Designing a nanobody against an MXAN-0049 immunity protein domain

Target, the Immunity MXAN-0049 protein domain-containing protein (possibly a single domain of it): MNYYFLESQYPRRGFISGGTTFTPELDMNYLAIENPLPEGTTADVELLSTVRNLNVDYFETITGTRHVSDRFKTLLEETKTNTQFIPTTVCYHDGRSVEKTYWTAHQLDRLDVFDYERSEYGRKTVIAASVQQPPRKIVKVVARICLHEERIGEHEFFMLDYINIFKPIISKDFYEVCRKHKLNLNVTEVENVSI

Starting nanobody (VHH): EVQLQASGGGLVQAGGSLRLSCAASRSISSAIFLGWYRQAPGKQRELVASITGDGTTDYPDSVKGRFAISRDNAENTVYLQMNSLKPEDTAVYYCNTKYDYLGAFWGQGTQVTVSS

In silico complex, binder last:
Amino acid sequence: MNYYFLESQYPRRGFISGGTTFTPELDMNYLAIENPLPEGTTADVELLSTVRNLNVDYFETITGTRHVSDRFKTLLEETKTNTQFIPTTVCYHDGRSVEKTYWTAHQLDRLDVFDYERSEYGRKTVIAASVQQPPRKIVKVVARICLHEERIGEHEFFMLDYINIFKPIISKDFYEVCRKHKLNLNVTEVENVSI
Amino acid sequence: EVQLQASGGGLVQAGGSLRLSCAASRSISSAIFLGWYRQAPGKQRELVASITGDGTTDYPDSVKGRFAISRDNAENTVYLQMNSLKPEDTAVYYCNTKYDYLGAFWGQGTQVTVSS
């Protein structure tokens, strides 16, 4: 397939990042928010005490927020994407600001492109209604992912809809653009992921 | 779906100790994050202990040296040992897990009340 999951850049010994708070405060779990955040929203990331030199182009937090360097944001803006970039302050545990500028990438593109005929997955489970969503059926267990690539069109950065996976997908073509600009993104081929 | 059940709360005198347990319905050996949070009335939920997939623990200054997180992969259980408890530790305590590719999962809380 021509698509990757975009992975957080973690040290080899596991997940090292922090948590994110928003101003104004969110009224629900961030991962449940599928609508745009209000204009003027800002974010603050406090890194865990074990993170002392953050210098990556993409990372994720315990909160489920996704963060991109300024140069990764610039490349994303040249693609077909519906992403809200939230001004973000990132600080080490001791209060010192990180050197790179980061943005919270609030992804709004959710594509119904999972190939239910070729994929291997468990039965769908109903998710209760929320203020953001009516009730819907979601696949929560996936052994093999196949995509309807013909339905993706020109999207190069998106989320799967109706599948319980909270990682963005990028195209192999866009990944190569990033590599040419010296962004060493961590990626996994979509078909190699099970949940 | 991951279900989490937190227990072990109760009423304790200042200076006392409690041990909270969080039993998980999915193996915790593959979790990338295990955490304990607390929420006092009128306050935001705050992280008080975490252990990442590599075994690294972290604590805010308010509880460092008094609280200790641990895990038992065989029992699919996360623990929070709370020592030298103070009235300001009074809160509902929640456990949380995060698995790569999945969202975070939260337990129902357990009440801890510390009397003077």
């Amino acid at each position: 397939m021509n698509y990757y999951f975009l992975e957080s850049q973690y040290p080899r010994r596991g997940f090292i990042s922090g948590g994110t708070t928003f101003t104004p405060e969110l009224d629900m779990n961030y991962l449940a928010i599928e609508n745009p955040l209000p204009e003027g929203t800002t974010a603050d990331v406090e890194l865990l005490s074990t993170v002392r030199n953050l210098n990556v182009d993409y990372f994720e937090t315990i909160t489920g927020t996704r963060h991109v360097s300024d140069r990764f944001k610039t490349l994303l803006e040249e693609t077909k994407t519906n992403t809200q970039f939230i001004p973000t302050t990132v600080c080490y545990h001791d209060g010192r600001s990180v050197e790179k500028t980061y943005w919270t990438a609030h992804q709004l593109d959710r594509l119904d492109v999972f190939d239910y005929e070729r994929s291997e997955y468990g039965r769908k489970t109903v998710i209760a209604a929320s203020v953001q969503q009516p009730p819907r059926k979601i696949v929560k267990v996936v052994a093999r992912i196949c995509l309807h690539e013909e339905r993706i069109g020109e999207h190069e950065f998106f989320m799967l809809d109706y599948i319980n996976i909270f990682k963005p997908i990028i195209s192999k073509d866009f990944y190569e653009v990033c590599r040419k600009h010296k962004l060493n993104l961590n990626v996994t081929e979509v078909e190699n992921v099970s949940i | 779906e991951v279900q989490l059940q937190a227990s072990g709360g109760g009423l304790v005198q200042a200076g006392g100790s409690l041990r909270l347990s969080c039993a998980a319905s999915r193996s915790i050996s593959s979790a990338i994050f295990l955490g304990w949070y607390r929420q006092a009335p009128g306050k935001q939920r705050e992280l008080v202990a975490s252990i990442t997939g590599d075994g690294t623990t972290d604590y805010p200054d308010s509880v460092k040296g008094r609280f200790a997180i641990s895990r038992d992969n065989a029992e699919n259980t996360v623990y929070l040992q709370m020592n030298s408890l103070k009235p300001e530790d009074t809160a509902v305590y929640y456990c949380n897990t995060k698995y790569d590719y999945l969202g975070a999962f939260w337990g129902q809380g357990t009440q801890v009340t510390v009397s003077s």

The site on the target consisted mostly of loops, including R13 to F15, L48 to T50, I62 and N164 to K167, with further contributions from strand residues such as F5 and from L31 in a helix. In the starting design, the binder's CDR1 touched target F15 and I62, its CDR2 met L48 to T50, and its CDR3 reached I62 and a patch formed by F5, E7, I165 to K167, V193 and I195. Residues are numbered sequentially along each chain, without an antibody numbering scheme.

All structures and binding effects described here were computed, and none has been tested by experiment. Each trial applied mutations to the current lead, initially the starting design, and was compared with it.

Trial 1. D58K+G103I was a poorer predicted binder than the current lead. Binder D58, in CDR2, had rested against target L48 and hydrogen-bonded to S49, including its backbone, while G103 in CDR3 had only grazed target L31 and F166. The variant could not be placed reliably, so its contacts were unknown. Lysine cannot accept hydrogen bonds as aspartate does, and isoleucine adds bulk where glycine had no side chain. Either change could have been responsible.

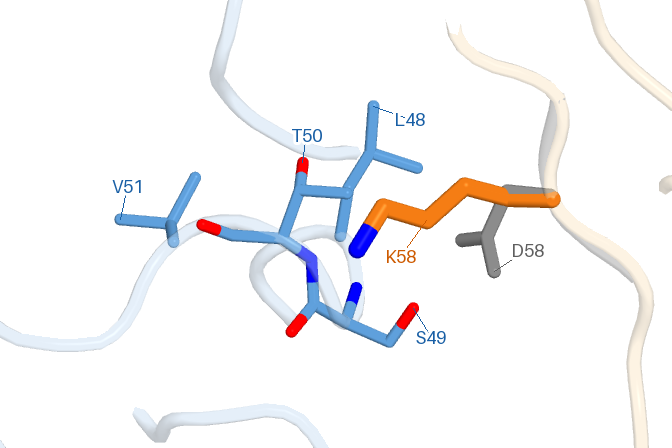
D58K overlaid on the earlier design's pose near target L48, S49 and T50, with the old side chain in gray, the new one in orange and target residues in blue. Each close-up shows one of several predicted models, with close polar atoms joined by dashes; the text goes by what most predictions agree on, which may be fewer bonds.

Trial 2. Y101R came out behind in the prediction. Binder Y101, in CDR3, had lain against target F5, E7, I165, K167, V193 and I195, with a hydrogen bond to E7 and a backbone-to-backbone hydrogen bond to F166. Arginine might in principle pair with E7, but no dependable binding geometry emerged. A flexible, charged side chain was probably a poor substitute for a flat ring among so many nonpolar neighbors.

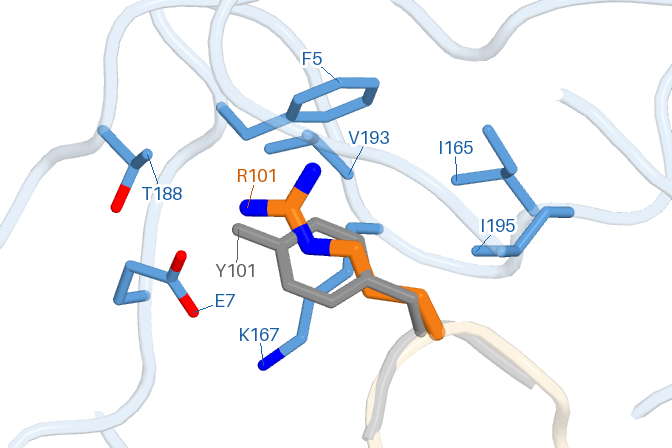
Y101R overlaid on the earlier design's pose, with target F5, E7, I165, K167 and V193.

Trial 3. F33Y+Y101E was predicted to be deleterious. Binder F33, in CDR1, had leaned on target I62, and the mutation added a hydroxyl to its ring. At binder position 101, glutamate removed the ring and brought a negative charge to a patch that already held target E7. That seems unfavorable, but the modeled complex was uncertain and the two effects could not be separated.

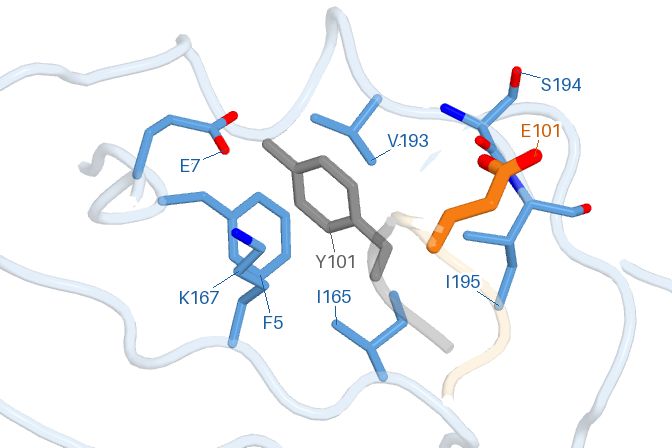
Y101E overlaid on the earlier design's pose, with target F5, E7, K167 and I195.

Trial 4. Y101R+A104S scored below the current lead in the prediction, and its placement was unreliable. Binder A104, in CDR3, had made only marginal contact with target L31. Putting a small polar residue there did not rescue the arginine at position 101, which had already fared poorly alone.

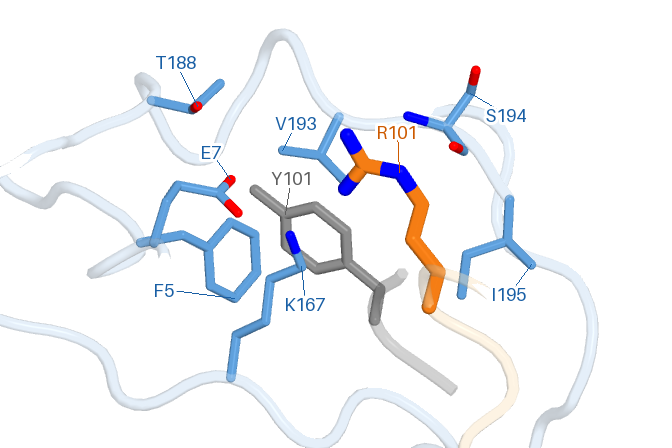
Y101R with target F5, E7, K167, T188 and V193.

Trial 5. With T52D+Y101W, the nanobody was a poorer predicted binder. Binder T52, in CDR2, had no consistent contact with the target, and the model gave no trustworthy position for either new side chain. Tryptophan kept position 101 aromatic, but it is larger than tyrosine and lacks the hydroxyl. It may have fitted badly, although the new charge at position 52 could also have mattered.

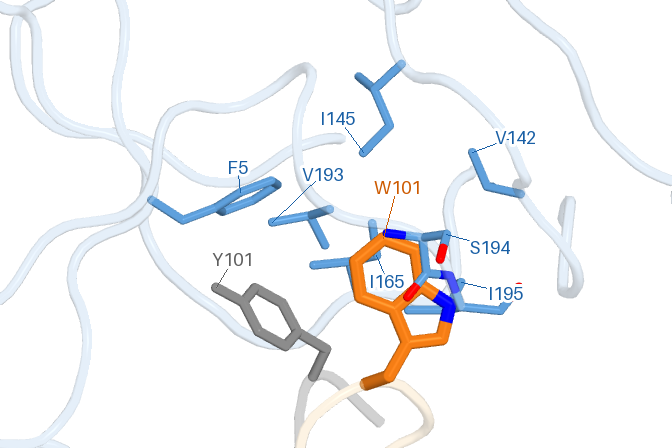
Y101W overlaid on the earlier design's pose, with target F5, I165, V193 and I195.

Trial 6. F33Y+Y101F came out behind in the prediction. These conservative mutations added a hydroxyl to the binder ring beside target I62 and removed one from the ring beside target E7. Both positions stayed aromatic, yet the binding mode became uncertain. Losing the hydrogen bond to E7 was a plausible cause, though this pair could not establish it.

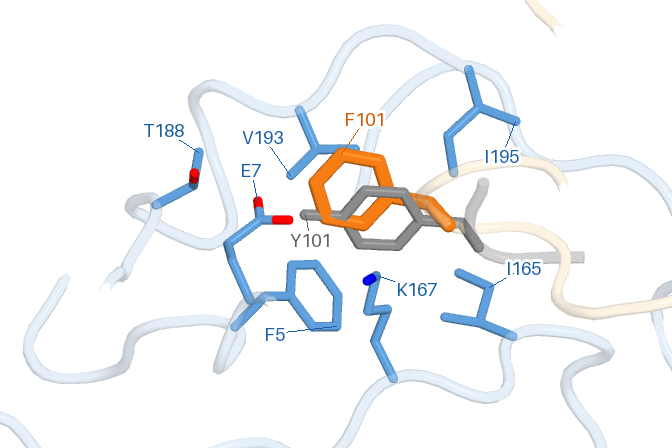
Y101F with target F5, E7, I165, K167 and V193.

Trial 7. K98E was predicted to be deleterious. Binder K98, in CDR3, had lain against target I62, a contact that lysine can make through the hydrocarbon part of its side chain. Glutamate shortened the side chain and reversed its charge. No reliable complex was obtained, so it was unclear which difference mattered.

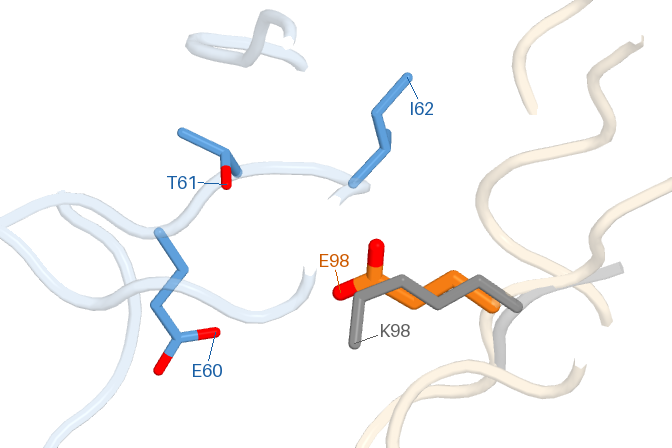
K98E with target E60, T61 and I62.

Trial 8. The prediction for K98L+Y101L scored below that for the current lead. Leucine might suit the nonpolar surroundings of either binder position, target I62 for the first and F5, I165 and V193 for the second. However, it could not replace the hydrogen bond from Y101 to target E7, and the variant had no well-defined placement. Hydrophobic character alone was apparently insufficient for at least one of the positions.

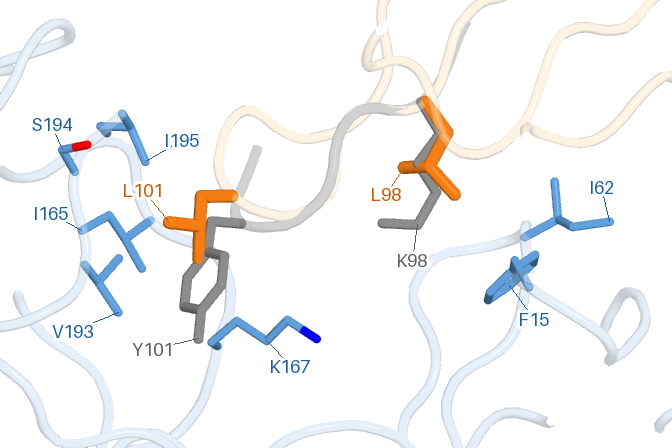
K98L+Y101L overlaid on the earlier design's pose, with target F15, I62, I165, K167 and V193.

Trial 9. Y101F alone was a poorer predicted binder. This trial isolated the tyrosine hydroxyl, since phenylalanine is otherwise identical. Its removal was enough to leave the complex uncertain, suggesting that the hydrogen bond to target E7 helped hold the ring in place. That reading also fitted the other replacements at binder position 101, all of which lacked this hydroxyl.

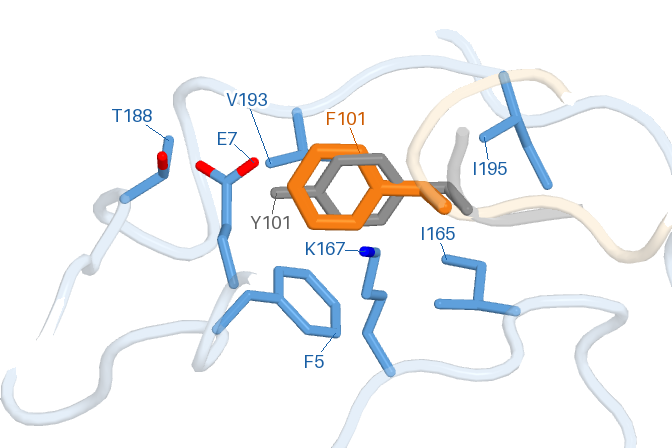
Y101F with target F5, E7, K167, T188 and I195.

Trial 10. F33L+D54S came out behind in the prediction. Leucine replaced the binder ring beside target I62 with a smaller, branched side chain, while D54 in CDR2 had no persistent target contact to lose. Reduced packing at position 33 was a reasonable explanation, but with no dependable structure, an indirect effect of serine could not be excluded.

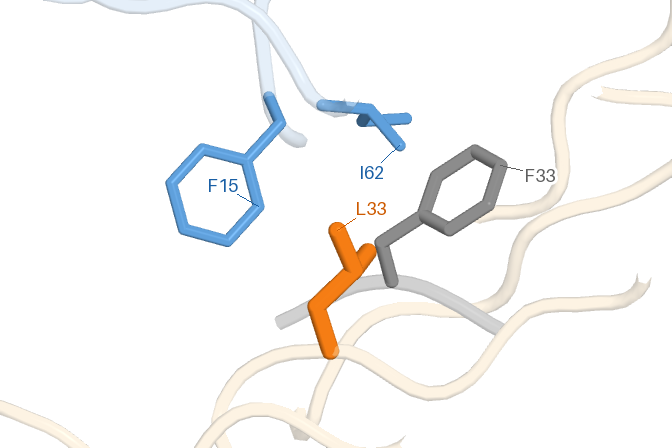
F33L with target F15 and I62.

Trial 11. F33W+T57K was a far better predicted binder and became the current lead. Where binder F33 had touched only target I62, W33 also reached F15, G18 and L48. Its larger ring system plausibly filled the space among these mostly nonpolar residues. Binder position 57, in CDR2, made no lasting contact as either threonine or lysine, and elsewhere binder L102 gained contact with target N164. The contacts pointed toward tryptophan, but neither mutation was tested alone, and both were carried forward.

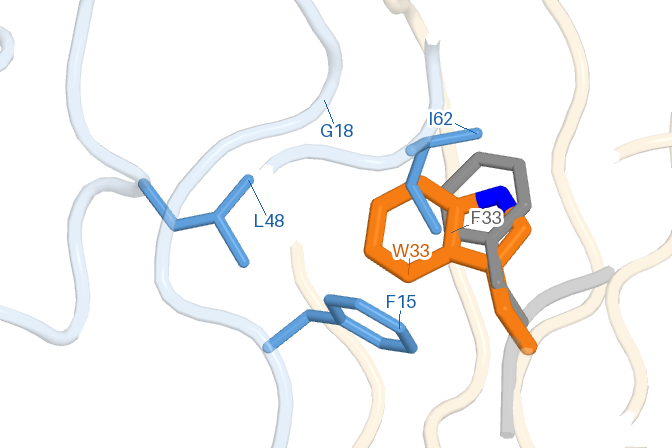
F33W with target F15, G18, L48 and I62.

Trial 12. L102E was predicted to be beneficial and was kept in the current lead. Binder L102, in CDR3, had rested against target N164 and I195, whereas E102 only brushed N164 and F166. Binder D100 also lost its salt bridge to target K167. The contacts did not explain the gain, since the design advanced while giving up both packing and a charge pair.

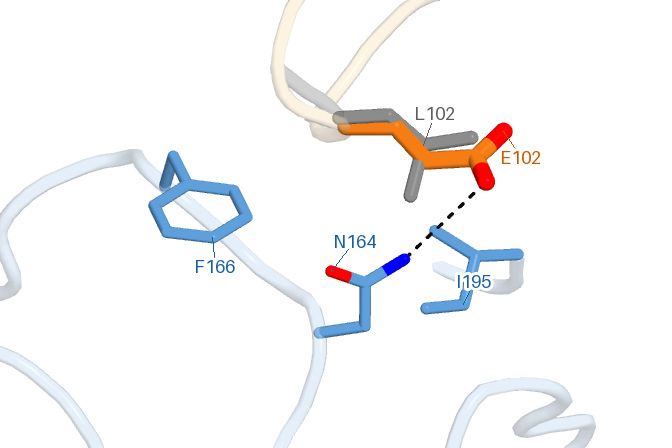
L102E with target N164, F166 and I195.

Trial 13. D58N+Y101F came out far behind in the prediction. Binder N58 kept contact with target L48 and a hydrogen bond to S49, but lost the bond to the S49 backbone and the packing against that residue. Binder F101 retained its backbone bond to target F166 and part of the ring's packing, but lost I165 and both the contact and the hydrogen bond with E7. The return of the salt bridge between binder D100 and target K167 did not compensate. Given trial 9, the missing hydroxyl probably contributed, while the share of D58N remained unknown.

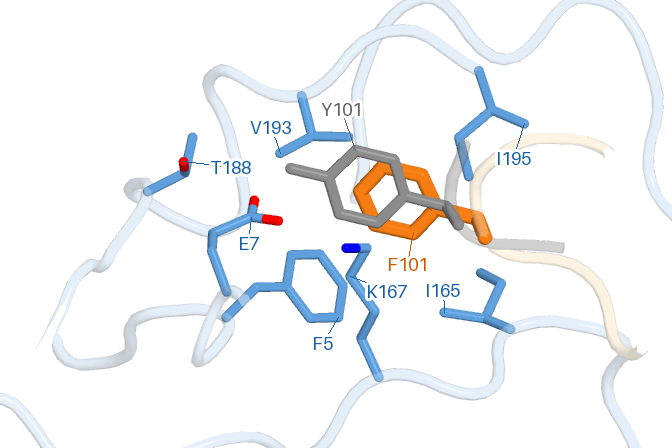
Y101F with target F5, E7, I165, K167 and I195.

Trial 14. T52N+G103P scored above the current lead in the prediction and replaced it. Binder T52 had only skimmed target F15, whereas N52 lay against G14 and hydrogen-bonded to the F15 backbone, a natural role for an amide beside a loop. Binder P103 turned glycine's faint contacts with target L31 and F166 into packing against N164 and F166, and may also have stiffened CDR3. Nearby, binder Y101 gained a hydrogen bond to target T188 but lost its backbone bond to F166 and its contact with I195, which binder E102 now touched. Both mutations made plausible contributions, and neither could be credited separately.

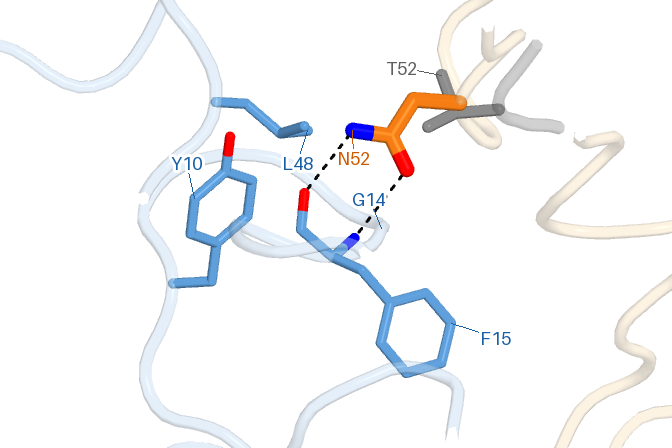
T52N with target Y10, G14, F15 and L48.

Trial 15. I32F was predicted to be roughly neutral and was not retained. Binder I32, in CDR1, had sat against target F15, while F32 lay against R13 instead. Binder Y101 also lost its hydrogen bond to target T188. The larger side chain apparently exchanged one contact for another without a net benefit.

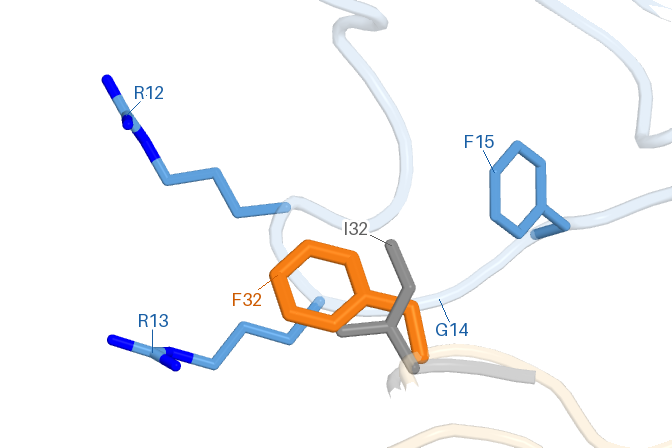
I32F with target R12, R13, G14 and F15.

Trial 16. G53R+P103L was a poorer predicted binder, so the current lead stood. Binder G53, in CDR2, had made only light contact with target R13 and G14. R53 packed against R13, but brought two positive charges together. Binder L103 touched target L31 and F166 in place of proline's N164 and F166. Among the other binder residues, N52 gained packing with target F15, and Y101 recovered its F166 backbone bond and I195 contact while losing the T188 bond. E102 lost contact with I195. Charge repulsion, the loss of proline's rigidity or both may have outweighed the added contacts.

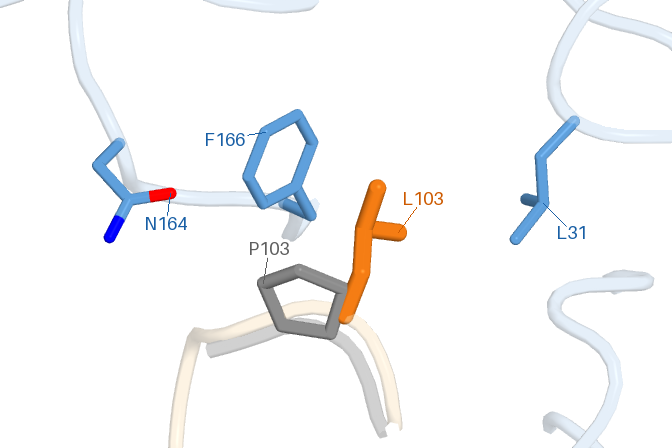
P103L with target L31, N164 and F166.

The best design overall came from trial 14 and carried F33W+T52N+T57K+L102E+G103P. It was a far better predicted binder than the starting design, and its interface was modeled with confidence.

Final nanobody: EVQLQASGGGLVQAGGSLRLSCAASRSISSAIWLGWYRQAPGKQRELVASINGDGTKDYPDSVKGRFAISRDNAENTVYLQMNSLKPEDTAVYYCNTKYDYEPAFWGQGTQVTVSS

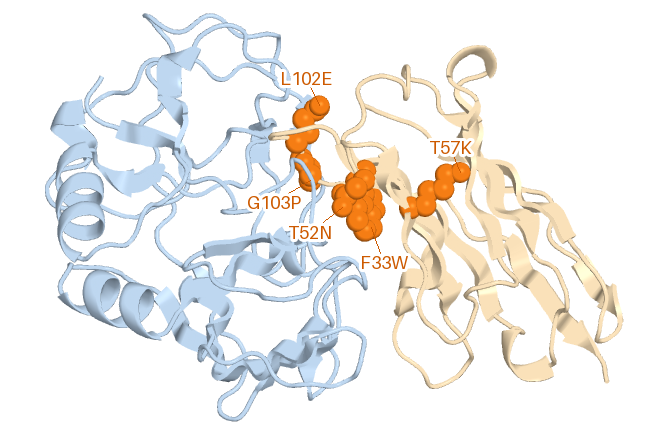
The whole final complex, with the target in pale blue, the binder in pale orange and side chains that differ from the start as orange spheres.

For this target, the predictions favored two aromatic anchors on the binder. Position 101 was best served by tyrosine, with its ring against target F5, I165, K167 and V193 and its hydroxyl available to E7 and T188. Position 33 appeared to suit tryptophan, which spanned target F15, G18, L48 and I62.

Around these anchors, the favored binder used short polar side chains to hydrogen-bond with target loops, N52 with the F15 backbone and D58 with S49. It kept K98 against target F15 and I62, and placed proline at 103 against N164 and F166. Glutamate was preferred to leucine at 102 for unclear reasons, and isoleucine and phenylalanine performed similarly at 32. The unchanged framework also took part, with binder Y37 and Q44 hydrogen-bonding to the backbones of target G18 and F22.

The predictions argued most clearly against replacing binder Y101, even with phenylalanine, and against reversing the charge of K98. Replacing D58, shrinking position 33 and placing arginine at 53 beside target R13 also looked unfavorable, although each was tested only alongside another mutation.